# Designing a Minibinder for a GXWXG Protein, One Mutant at a Time

The target is a GXWXG protein from Atheliaceae, and the binder is a 73-residue minibinder.

Target sequence: MSSPEQEFLNLLSKLDKSEAVSTETVGSVYEKLESITDPAFLTKGTGRWRGHSLSYDHPGHQMLVSMKWAGKVFHSKDDVDPVMQFDEDGKWVLNETLGHAQLREMVWNGKNTLAMIYDSFPVIDYFRSVNSDTVMGVMDNKTLRDAGPYYFYLTRA

Starting binder sequence: SDLTEEEIRRILEEALERDRESGKNGPNKDVMKALVALVKKSKDPELVAEAFMEVMGIDDKGFVEFMIRPLMQ

Computed backbone of the complex, before any changes:
């Protein structure tokens, strides 16, 4: 039986080969990953995490691709820039319309973990660790009831 | 380019029909791709958002604010 980290890496290998991967399969990997309880896991160093979409069939995927989503920046527990975009020079700029966020521990699907809560929207991202430099996230967006959860991962930038 | 409301609606409806014909049980991929293209290209992205809401039968203003408006930046 593969470790949760190895299952995540296998998932990425399939995506690199352009193989179809269902949101259900992505979610099953997410559910096996360990919780994060210390905000310093995300905020230490530069706090910059490169973003990568996993749920290719979710409306959030096309939205983030079109925005040239770069990642998130975790400045502190109370100060998070959830949607950074690449500019023409490859630098990260904040999407001001989506604004800012904060981090709190919250329960998702029966398991406590570190979550990011948008300041101005009913949207919460829940993180699980793959390893010291990689996390998976799931976005629960109250206004997208028919689309289901959106999965992504972050790599330390 | 200046697309009329009718042209915008037709583009979105055709994309939605392609999604339905695919037989997939996922989100509306083609209509979302069309929405993104129209918002970026249009001189009046608010008109695009209104047309999209009408075509999809969506009355949730939160969807506009989270999913559509950030594309206008």
């Amino acid at each position: 039986m593969s470790s949760p980290e190895q299952e995540f890496l296998n998932l990425l290998s399939k995506l690199d080969k352009s193989e179809a991967v269902s949101t259900e399969t992505v979610g099953s990997v997410y559910e096996k990953l360990e919780s994060i309880t210390d905000p310093a896991f995300l905020t230490k160093g530069t706090g910059r995490w490169r973003g990568h979409s996993l749920s290719y069939d979710h409306p959030g995927h096309q939205m983030l691709v079109s925005m040239k989503w770069a990642g998130k920046v975790f400045h502190s527990k109370d100060d998070v820039d959830p949607v950074m975009q690449f500019d023409e020079d490859g630098k990260w700029v904040l999407n001001e319309t989506l604004g800012h966020a904060q981090l709190r521990e919250m329960v998702w699907n029966g398991k406590n973990t570190l979550a990011m809560i948008y300041d101005s929207f009913p949207v919460i991202d829940y993180f699980r660790s793959v390893n010291s430099d990689t996390v998976m996230g799931v976005m629960d967006n109250k206004t997208l009831r028919d689309a289901g959860p959106y999965y992504f991962y972050l790599t330390r930038a | 380019s200046d697309l009329t409301e009718e042209e915008i609606r037709r583009i979105l409806e055709e994309a939605l029909e392609r999604d339905r014909e695919s037989g997939k049980n996922g989100p509306n991929k083609d209509v979302m791709k069309a929405l993104v293209a129209l918002v970026k290209k249009s001189k009046d992205p608010e008109l695009v958002a209104e047309a999209f809401m009408e075509v999809m039968g969506i009355d949730d203003k939160g969807f506009v604010e989270f999913m559509i408006r950030p594309l206008m930046q």

The structures and the outcomes below are all computed by models; none of them has been measured in an experiment.

## 1. Positions 26, 28, 33 and 36

The first mutant carries four mutations: glycine 26 to tyrosine and asparagine 28 to serine in the loop before helix 2, and lysine 33 to leucine and valine 36 to threonine on helix 2. The starting design has no reliable predicted placement on the target, so the old residues have no contacts to describe. Is this mutant a gain, a loss or neutral for binding?

It is a predicted gain, and a large one. The model now settles on a clear pose. The binder's Tyr26 lies against the target's Pro59, Asp146 and Ala147, Leu33 rests on Gln62, and Thr36 hydrogen-bonds to Gln62 and also touches Ser66. Ser28 makes no lasting contact. A likely reason is that tyrosine offers a broad aromatic surface where glycine has no side chain, but the four mutations came together and can't be ranked. All four carry forward into the template.

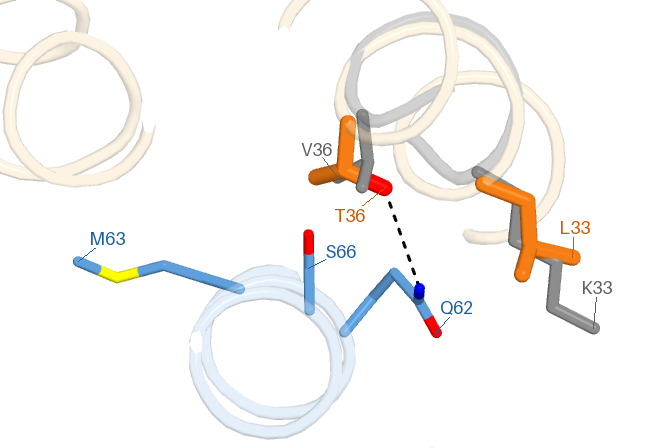
Valine 36 to threonine and lysine 33 to leucine, near the target's Gln62, Met63 and Ser66, with the old side chains in gray, the new ones in orange and the target in blue. In every panel, a dashed line is a polar contact in that particular model; only those that persist from model to model count as bonds in the text.

## 2. Positions 21, 40 and 41

The next mutant changes glutamate 21 to arginine on helix 1, and lysine 40 to alanine and lysine 41 to glutamate on helix 2. In the template, Lys40 only grazes the target's Ser66, and the other two touch nothing on the target. How do these mutations change the binder's engagement?

They are predicted to strengthen it, by a plain margin. Yet none of the new residues has a steady target contact, and the light touch on Ser66 is gone. The contacts don't explain the gain. An effect on the binder itself is possible, since two of the mutations reverse a charge. The three join the template.

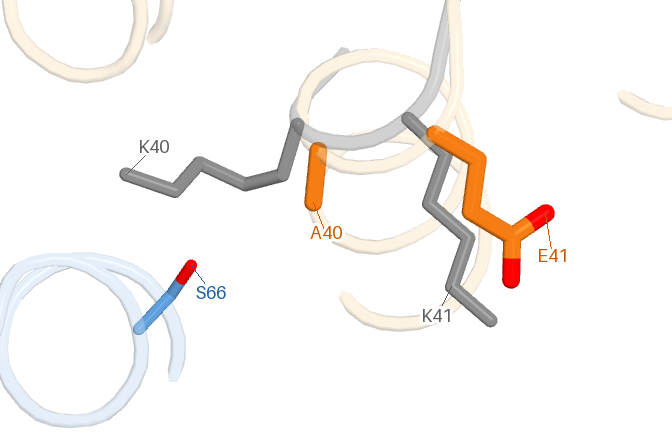
Lysine 40 to alanine and lysine 41 to glutamate, with the target's Ser66.

## 3. Positions 26, 36, 66 and 68

Here tyrosine 26 becomes leucine, threonine 36 becomes isoleucine, and on helix 4 phenylalanine 66 becomes methionine and isoleucine 68 becomes valine. Tyr26 rests on the target's Asp146 and Ala147, and Thr36 bonds to Gln62 and touches Ser66. Phe66 sits among Leu98, Tyr118, Phe121, Val123 and Met139, while Ile68 has no steady contact. Better, worse or a tie?

Worse, by a wide predicted margin. The model no longer finds a trustworthy pose, so there are no new contacts to read. One plausible reason is the loss of two aromatic rings at once, though the mutant can't say which mutation did the damage. The template stays as it was.

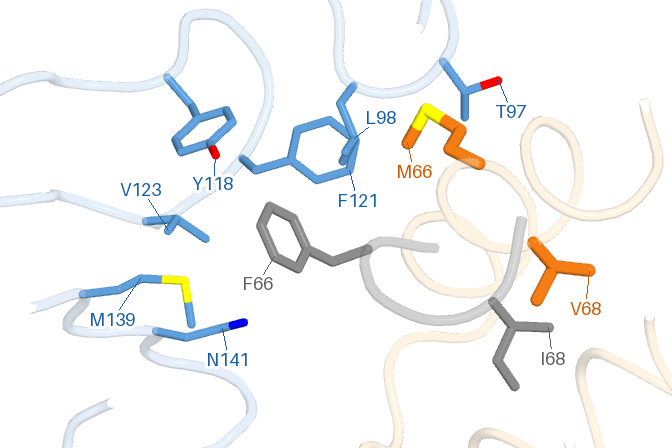
Phenylalanine 66 to methionine and isoleucine 68 to valine, laid onto the earlier design's pose, with the target's Leu98, Tyr118, Phe121, Val123 and Met139 among the residues drawn.

## 4. Position 25

This mutant has a single mutation, asparagine 25 to lysine, in the loop before helix 2. Asn25 lightly touches the target's Asp146. How would lysine change the interaction?

It is predicted to weaken it severely, and the confident pose disappears. This is surprising, because a positive lysine beside a negative aspartate should be attractive on charge alone. Lysine is also longer than asparagine and may not fit, but the contacts don't settle the matter. The template keeps Asn25.

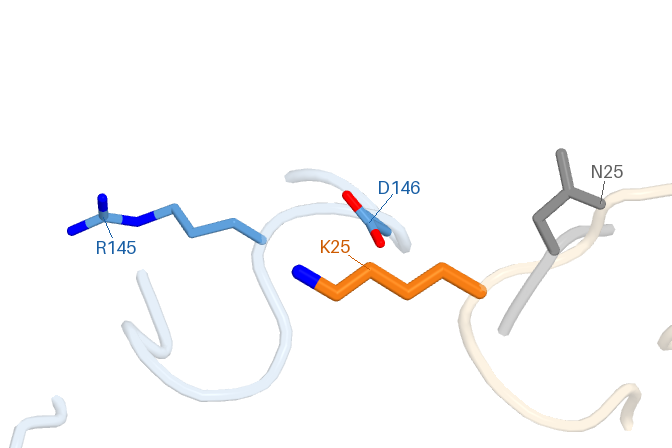
Asparagine 25 to lysine, laid onto the earlier design's pose, with the target's Arg145 and Asp146.

## 5. Position 31

Now valine 31, on helix 2, becomes threonine. Val31 has no steady contact with the target. Is binding lost?

No, the model predicts a plain gain. Thr31 doesn't touch the target either, but elsewhere the binder's Leu71 now rests against the target's Met63. Threonine is more polar than valine, which may suit a position off the interface, though how this reaches Leu71 is unclear. The mutation joins the template.

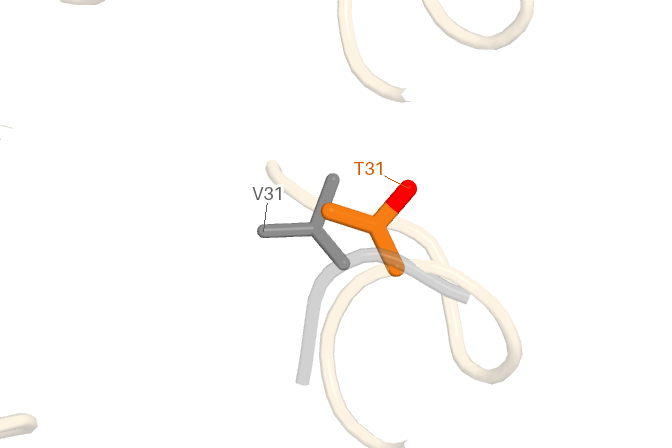
Valine 31 to threonine, with no target residue close enough to be drawn.

## 6. Positions 32, 65, 70 and 71

Four mutations come together: methionine 32 to threonine on helix 2, and glutamate 65 to serine, proline 70 to glutamine and leucine 71 to isoleucine on helix 4. Met32 lies on the target's Pro59 and Gln62, and Glu65 brushes Thr97 and Phe121. Pro70 touches Met63, Thr97 and Leu98, and its backbone hydrogen-bonds to Asn95. Leu71 sits against Met63, Ser66 and Met67. Would this mutant hurt the binder's grip?

Yes, it is predicted to weaken binding by a large margin, with no dependable pose left. Swapping Met32 and Pro70 for polar residues probably costs nonpolar contact, but the blame can't be divided among the four. The template is unchanged.

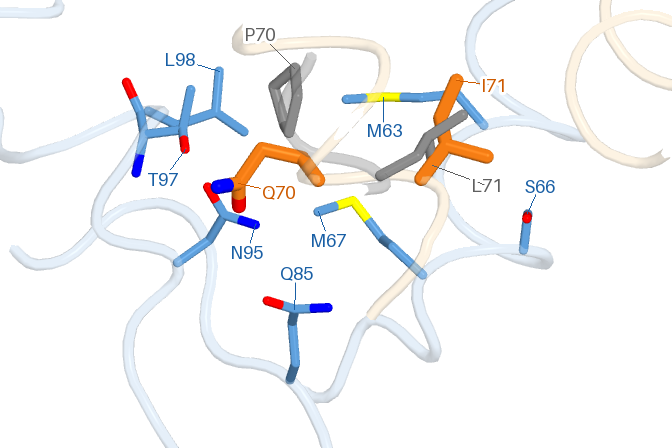
Proline 70 to glutamine and leucine 71 to isoleucine, laid onto the earlier design's pose, with the target's Met63, Ser66, Met67, Asn95, Thr97 and Leu98 among the residues drawn.

## 7. Positions 26, 36, 66 and 67

This mutant combines tyrosine 26 to valine, threonine 36 to isoleucine, phenylalanine 66 to methionine and methionine 67 to phenylalanine. Tyr26 touches the target's Pro59, Asp146 and Ala147, and Thr36 touches Gln62 and Ser66. Phe66 fills the space among Leu98, Tyr118, Phe121, Val123 and Met139, and its neighbor Met67 meets Pro59, Met63 and Leu144. Gain, loss or neutral?

It is a large predicted loss, again without a confident pose. The mutant has an aromatic ring at 67 but none at 66, which may leave the target's Tyr118 and Phe121 without their aromatic partner. With four mutations, that remains a guess. The template holds.

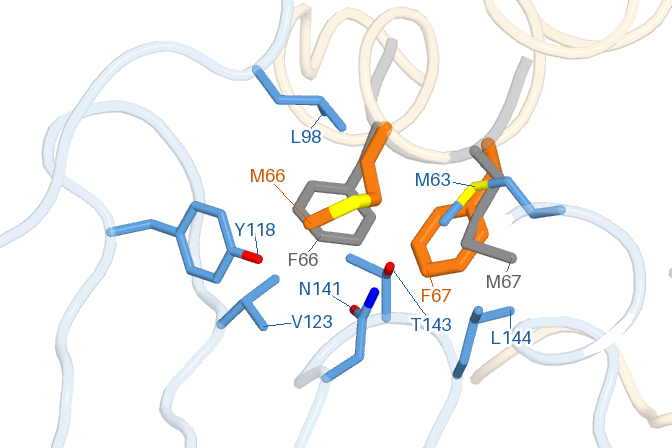
Phenylalanine 66 to methionine and methionine 67 to phenylalanine, with the target's Met63, Leu98, Tyr118, Val123 and Leu144 among the residues drawn.

## 8. Positions 25, 39 and 60

Asparagine 25 to lysine is combined with valine 39 to isoleucine on helix 2 and aspartate 60 to alanine in the loop before helix 4. In the current template Asn25 sits firmly against the target's Asp146, while Val39 and Asp60 touch nothing steadily. How does the mutant change engagement?

It is predicted to weaken engagement greatly, and the pose is lost. Lysine 25 is the likelier culprit, since it did the same alone in an earlier template and the other two positions lie off the interface. The template stays.

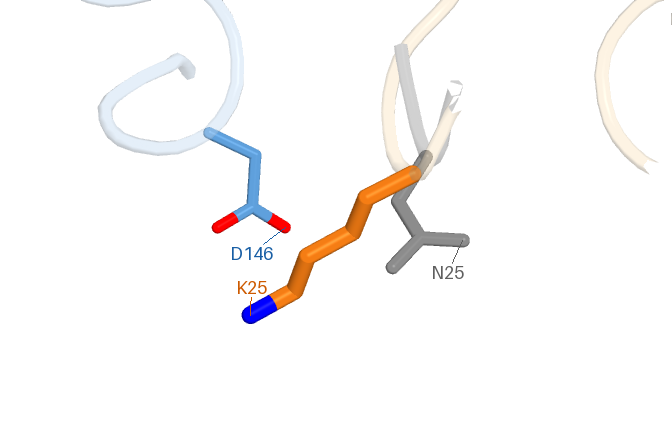
Asparagine 25 to lysine, laid onto the earlier design's pose, with the target's Asp146.

## 9. Position 25 alone

The same asparagine 25 to lysine mutation is now made by itself in the current template, where Asn25 rests on the target's Asp146. Better, worse or a tie?

Worse, and by a large predicted margin, with no reliable pose. The mutation is therefore enough to cause the loss without any partner. Opposite charges would suggest otherwise, so lysine's extra length is again only a possible reason. Asn25 stays in the template.

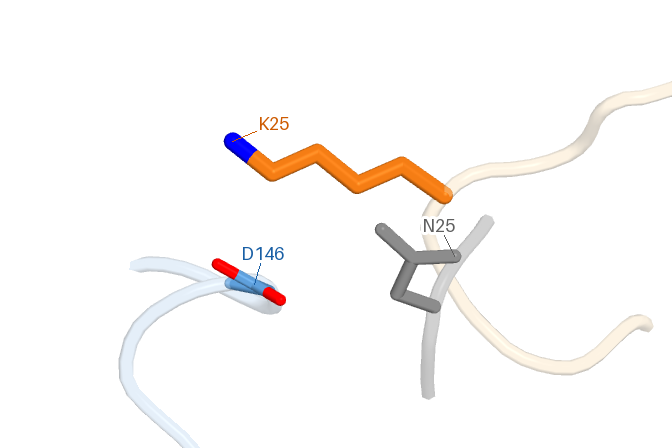
Asparagine 25 to lysine as a single mutation, laid onto the earlier design's pose, with the target's Asp146.

## 10. Position 51

Alanine 51, on helix 3, becomes valine. Ala51 has no steady contact with the target. How would the mutation change the interaction?

It likely wouldn't, according to the model. Val51 makes no steady contact either, and a slightly larger nonpolar residue away from the interface would be expected to matter little. The template keeps alanine.

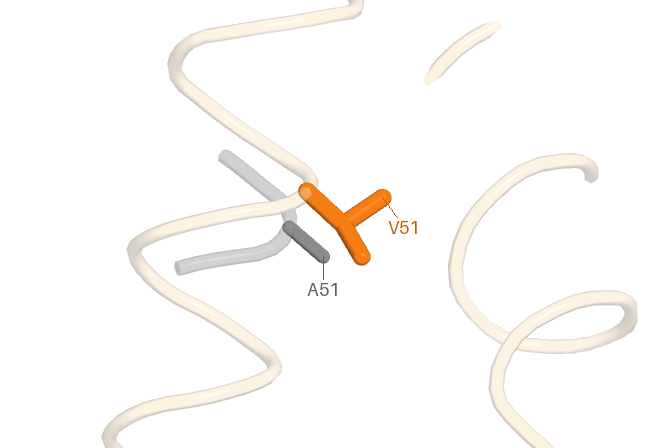
Alanine 51 to valine, with no target residue close enough to be drawn.

## 11. Positions 25, 29, 32 and 67

The mutations are asparagine 25 to leucine, lysine 29 to leucine, methionine 32 to isoleucine and methionine 67 to tyrosine. Asn25 touches the target's Asp146, Lys29 skims Tyr56 and Asp57, Met32 lies on Pro59 and Gln62, and Met67 meets Pro59, Met63 and Leu144. Is binding lost?

Yes, binding is predicted to decline sharply, and no confident pose remains. Leucine at 25 gives up a polar group beside a charged aspartate, which may contribute, but the four mutations can't be separated. The template is untouched.

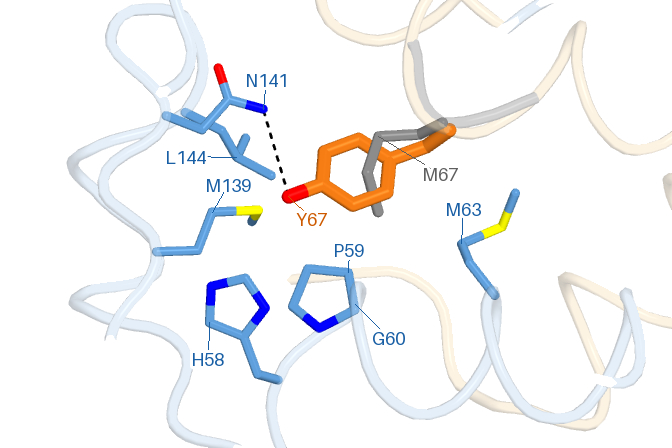
Methionine 67 to tyrosine, with the target's Pro59, Met63 and Leu144 among the residues drawn.

## 12. Position 53

Methionine 53, on helix 3, becomes glutamine. Met53 has no steady contact with the target. Would this hurt the binder's grip?

No, binding is predicted to hold about steady. Gln53 also stays clear of the target, so trading a nonpolar side chain for a polar one changes nothing at the interface. The template keeps methionine.

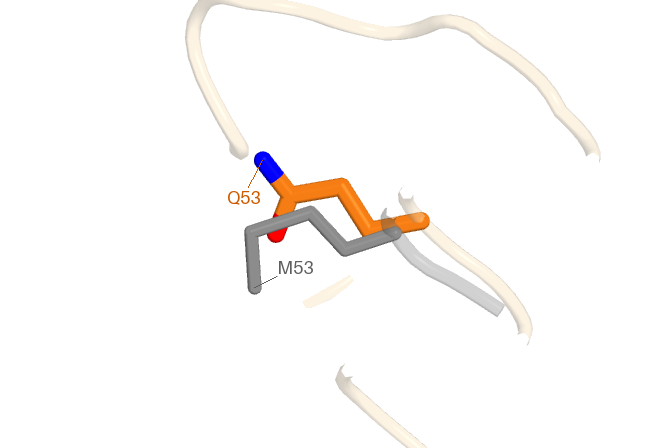
Methionine 53 to glutamine, with no target residue close enough to be drawn.

## 13. Positions 29, 65 and 69

Lysine 29 becomes arginine on helix 2, while glutamate 65 becomes arginine and arginine 69 becomes asparagine on helix 4. All three old residues make only glancing contacts: Lys29 with the target's Tyr56 and Asp57, Glu65 with Thr97 and Phe121, and Arg69 with Thr97. Gain, loss or neutral?

It is a plain predicted loss, though the pose survives. Arg29 now rests on Tyr56 and Arg65 on Phe121, while Asn69 still just grazes Thr97. Meanwhile Leu71 loses its contact with Met63. That lost nonpolar contact may outweigh the new ones at the edge. The template stays.

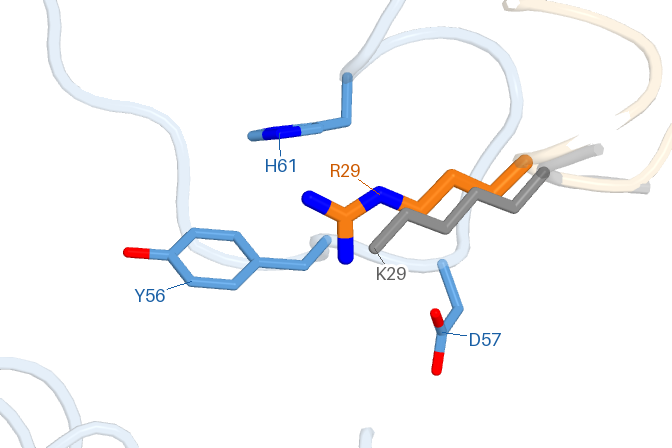
Lysine 29 to arginine, with the target's Tyr56, Asp57 and His61.

## 14. Position 67 alone

Methionine 67, on helix 4, becomes glutamate. Met67 lies against the target's Pro59, Met63 and Leu144. How does this change engagement?

It is predicted to weaken engagement greatly, and the pose goes with it. Here the cause is isolated to one residue. A negative charge is probably a poor match for three nonpolar neighbors. The template keeps methionine.

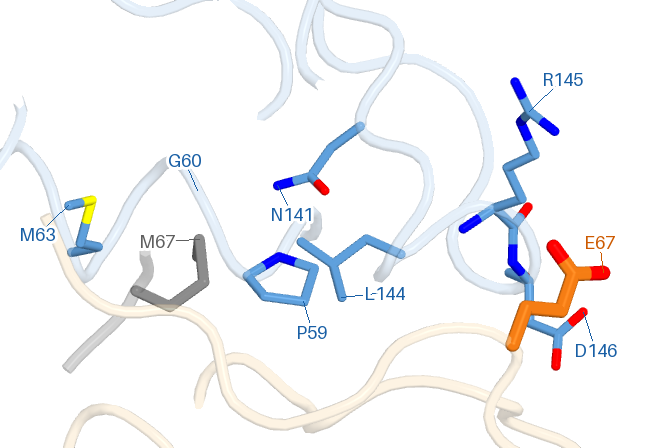
Methionine 67 to glutamate, laid onto the earlier design's pose, with the target's Pro59, Met63 and Leu144 among the residues drawn.

## 15. Positions 33, 65, 66 and 70

This mutant takes leucine 33 to isoleucine, glutamate 65 to proline, phenylalanine 66 to leucine and proline 70 to aspartate. Leu33 rests on the target's Gln62, and Glu65 brushes Thr97 and Phe121. Phe66 sits among Leu98, Tyr118, Phe121, Val123 and Met139. Pro70 touches Met63, Thr97 and Leu98, with its backbone bonded to Asn95. Better, worse or a tie?

Worse, by a large predicted margin, with no trustworthy pose. Proline at 65 may also disturb helix 4, since proline fits poorly within helices, but no single mutation can be blamed. The template remains.

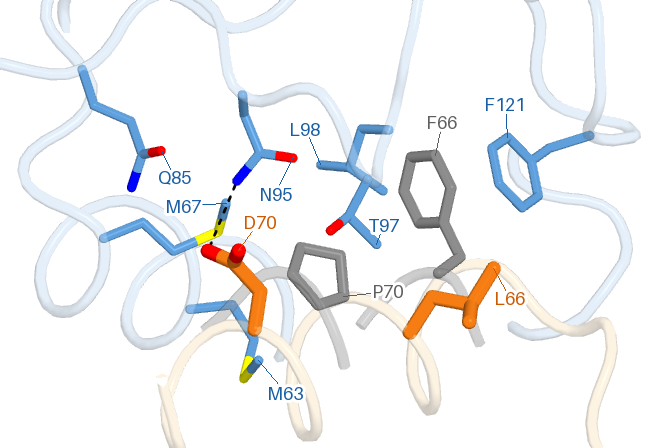
Phenylalanine 66 to leucine and proline 70 to aspartate, with the target's Met63, Asn95, Thr97, Leu98 and Phe121 among the residues drawn.

## 16. Positions 29, 32, 36 and 67

The mutations are lysine 29 to histidine, methionine 32 to glycine, threonine 36 to serine and methionine 67 to glutamine. Lys29 skims the target's Tyr56 and Asp57, Met32 covers Pro59 and Gln62, Thr36 touches Gln62 and Ser66, and Met67 meets Pro59, Met63 and Leu144. How would this change the interaction?

It is predicted to weaken it severely, leaving no confident pose. Glycine removes the whole side chain at 32, and glutamine puts a polar group at 67, so lost nonpolar contact is a reasonable suspect. The shares are unknown. The template stands.

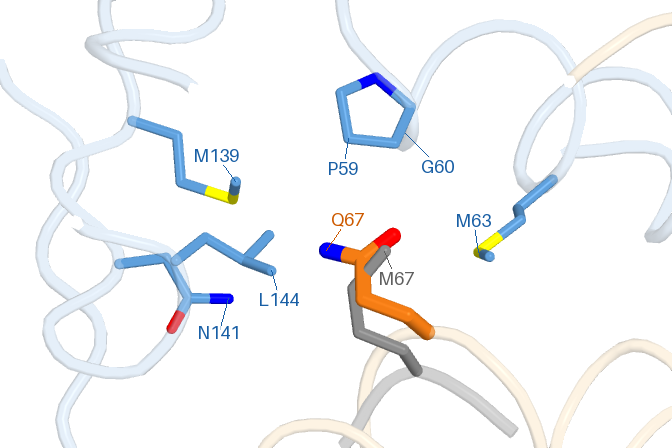
Methionine 67 to glutamine, with the target's Pro59, Met63 and Leu144 among the residues drawn.

## 17. Positions 26, 63 and 65

Tyrosine 26 becomes leucine, phenylalanine 63 becomes tryptophan and glutamate 65 becomes arginine. Tyr26 lies on the target's Pro59, Asp146 and Ala147, Phe63 on Leu144, and Glu65 brushes Thr97 and Phe121. Is binding lost?

Yes, binding is predicted to fall sharply, and the pose is no longer reliable. Tryptophan is bulkier than phenylalanine and may not fit beside Leu144, but the loss of Tyr26 could matter as much. The template is unchanged.

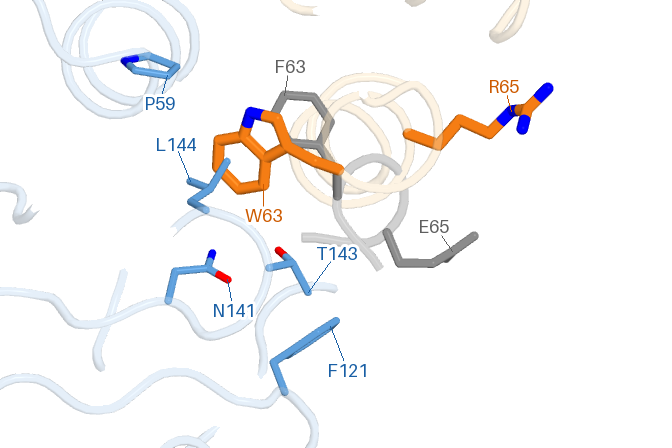
Phenylalanine 63 to tryptophan and glutamate 65 to arginine, with the target's Phe121 and Leu144 among the residues drawn.

## The best design

The best design overall is the template left by the valine 31 to threonine mutant. It is predicted to be far better than the start, and it carries the mutations from the first, second and fifth mutants.

Final binder sequence: SDLTEEEIRRILEEALERDRRSGKNYPSKDTMLALTALVAESKDPELVAEAFMEVMGIDDKGFVEFMIRPLMQ

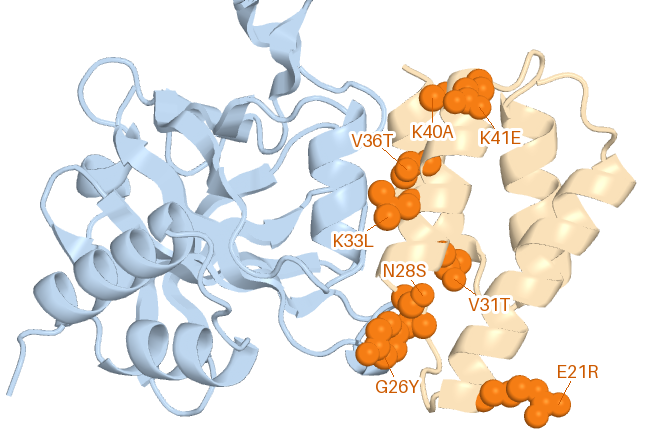
The whole final complex, with the target in pale blue, the binder in pale orange and the side chains that differ from the start as orange spheres.

## What this target wants from a binder

The predictions favor a nonpolar face on helix 4. Phe66 sits among Leu98, Tyr118, Phe121, Val123 and Met139, and every mutant that replaced it with methionine or leucine fell far behind, though always alongside other mutations. Met67 suits Pro59, Met63 and Leu144. Glutamate there fails on its own, while phenylalanine, tyrosine and glutamine failed only in company. Phe63, Pro70 and Leu71 complete this face, and their replacements were never tested alone.

Helix 2 adds Met32 and Leu33 for nonpolar cover, and Thr36, a small polar residue near Gln62 and Ser66. In the loop before it, the predictions favor tyrosine at 26 and asparagine at 25, beside Asp146. Lysine at 25 is the clearest thing to avoid, since it fails alone in two templates. At the end of the chain, the side chain of Gln73 hydrogen-bonds to Gln85 and to the backbone of Leu94, Glu96 and Thr97, and no mutant tested it.

Away from the interface, positions 51 and 53 tolerate the changes tried, while threonine at 31 helps without touching the target. Contacts are a good guide here, but they don't explain every predicted gain.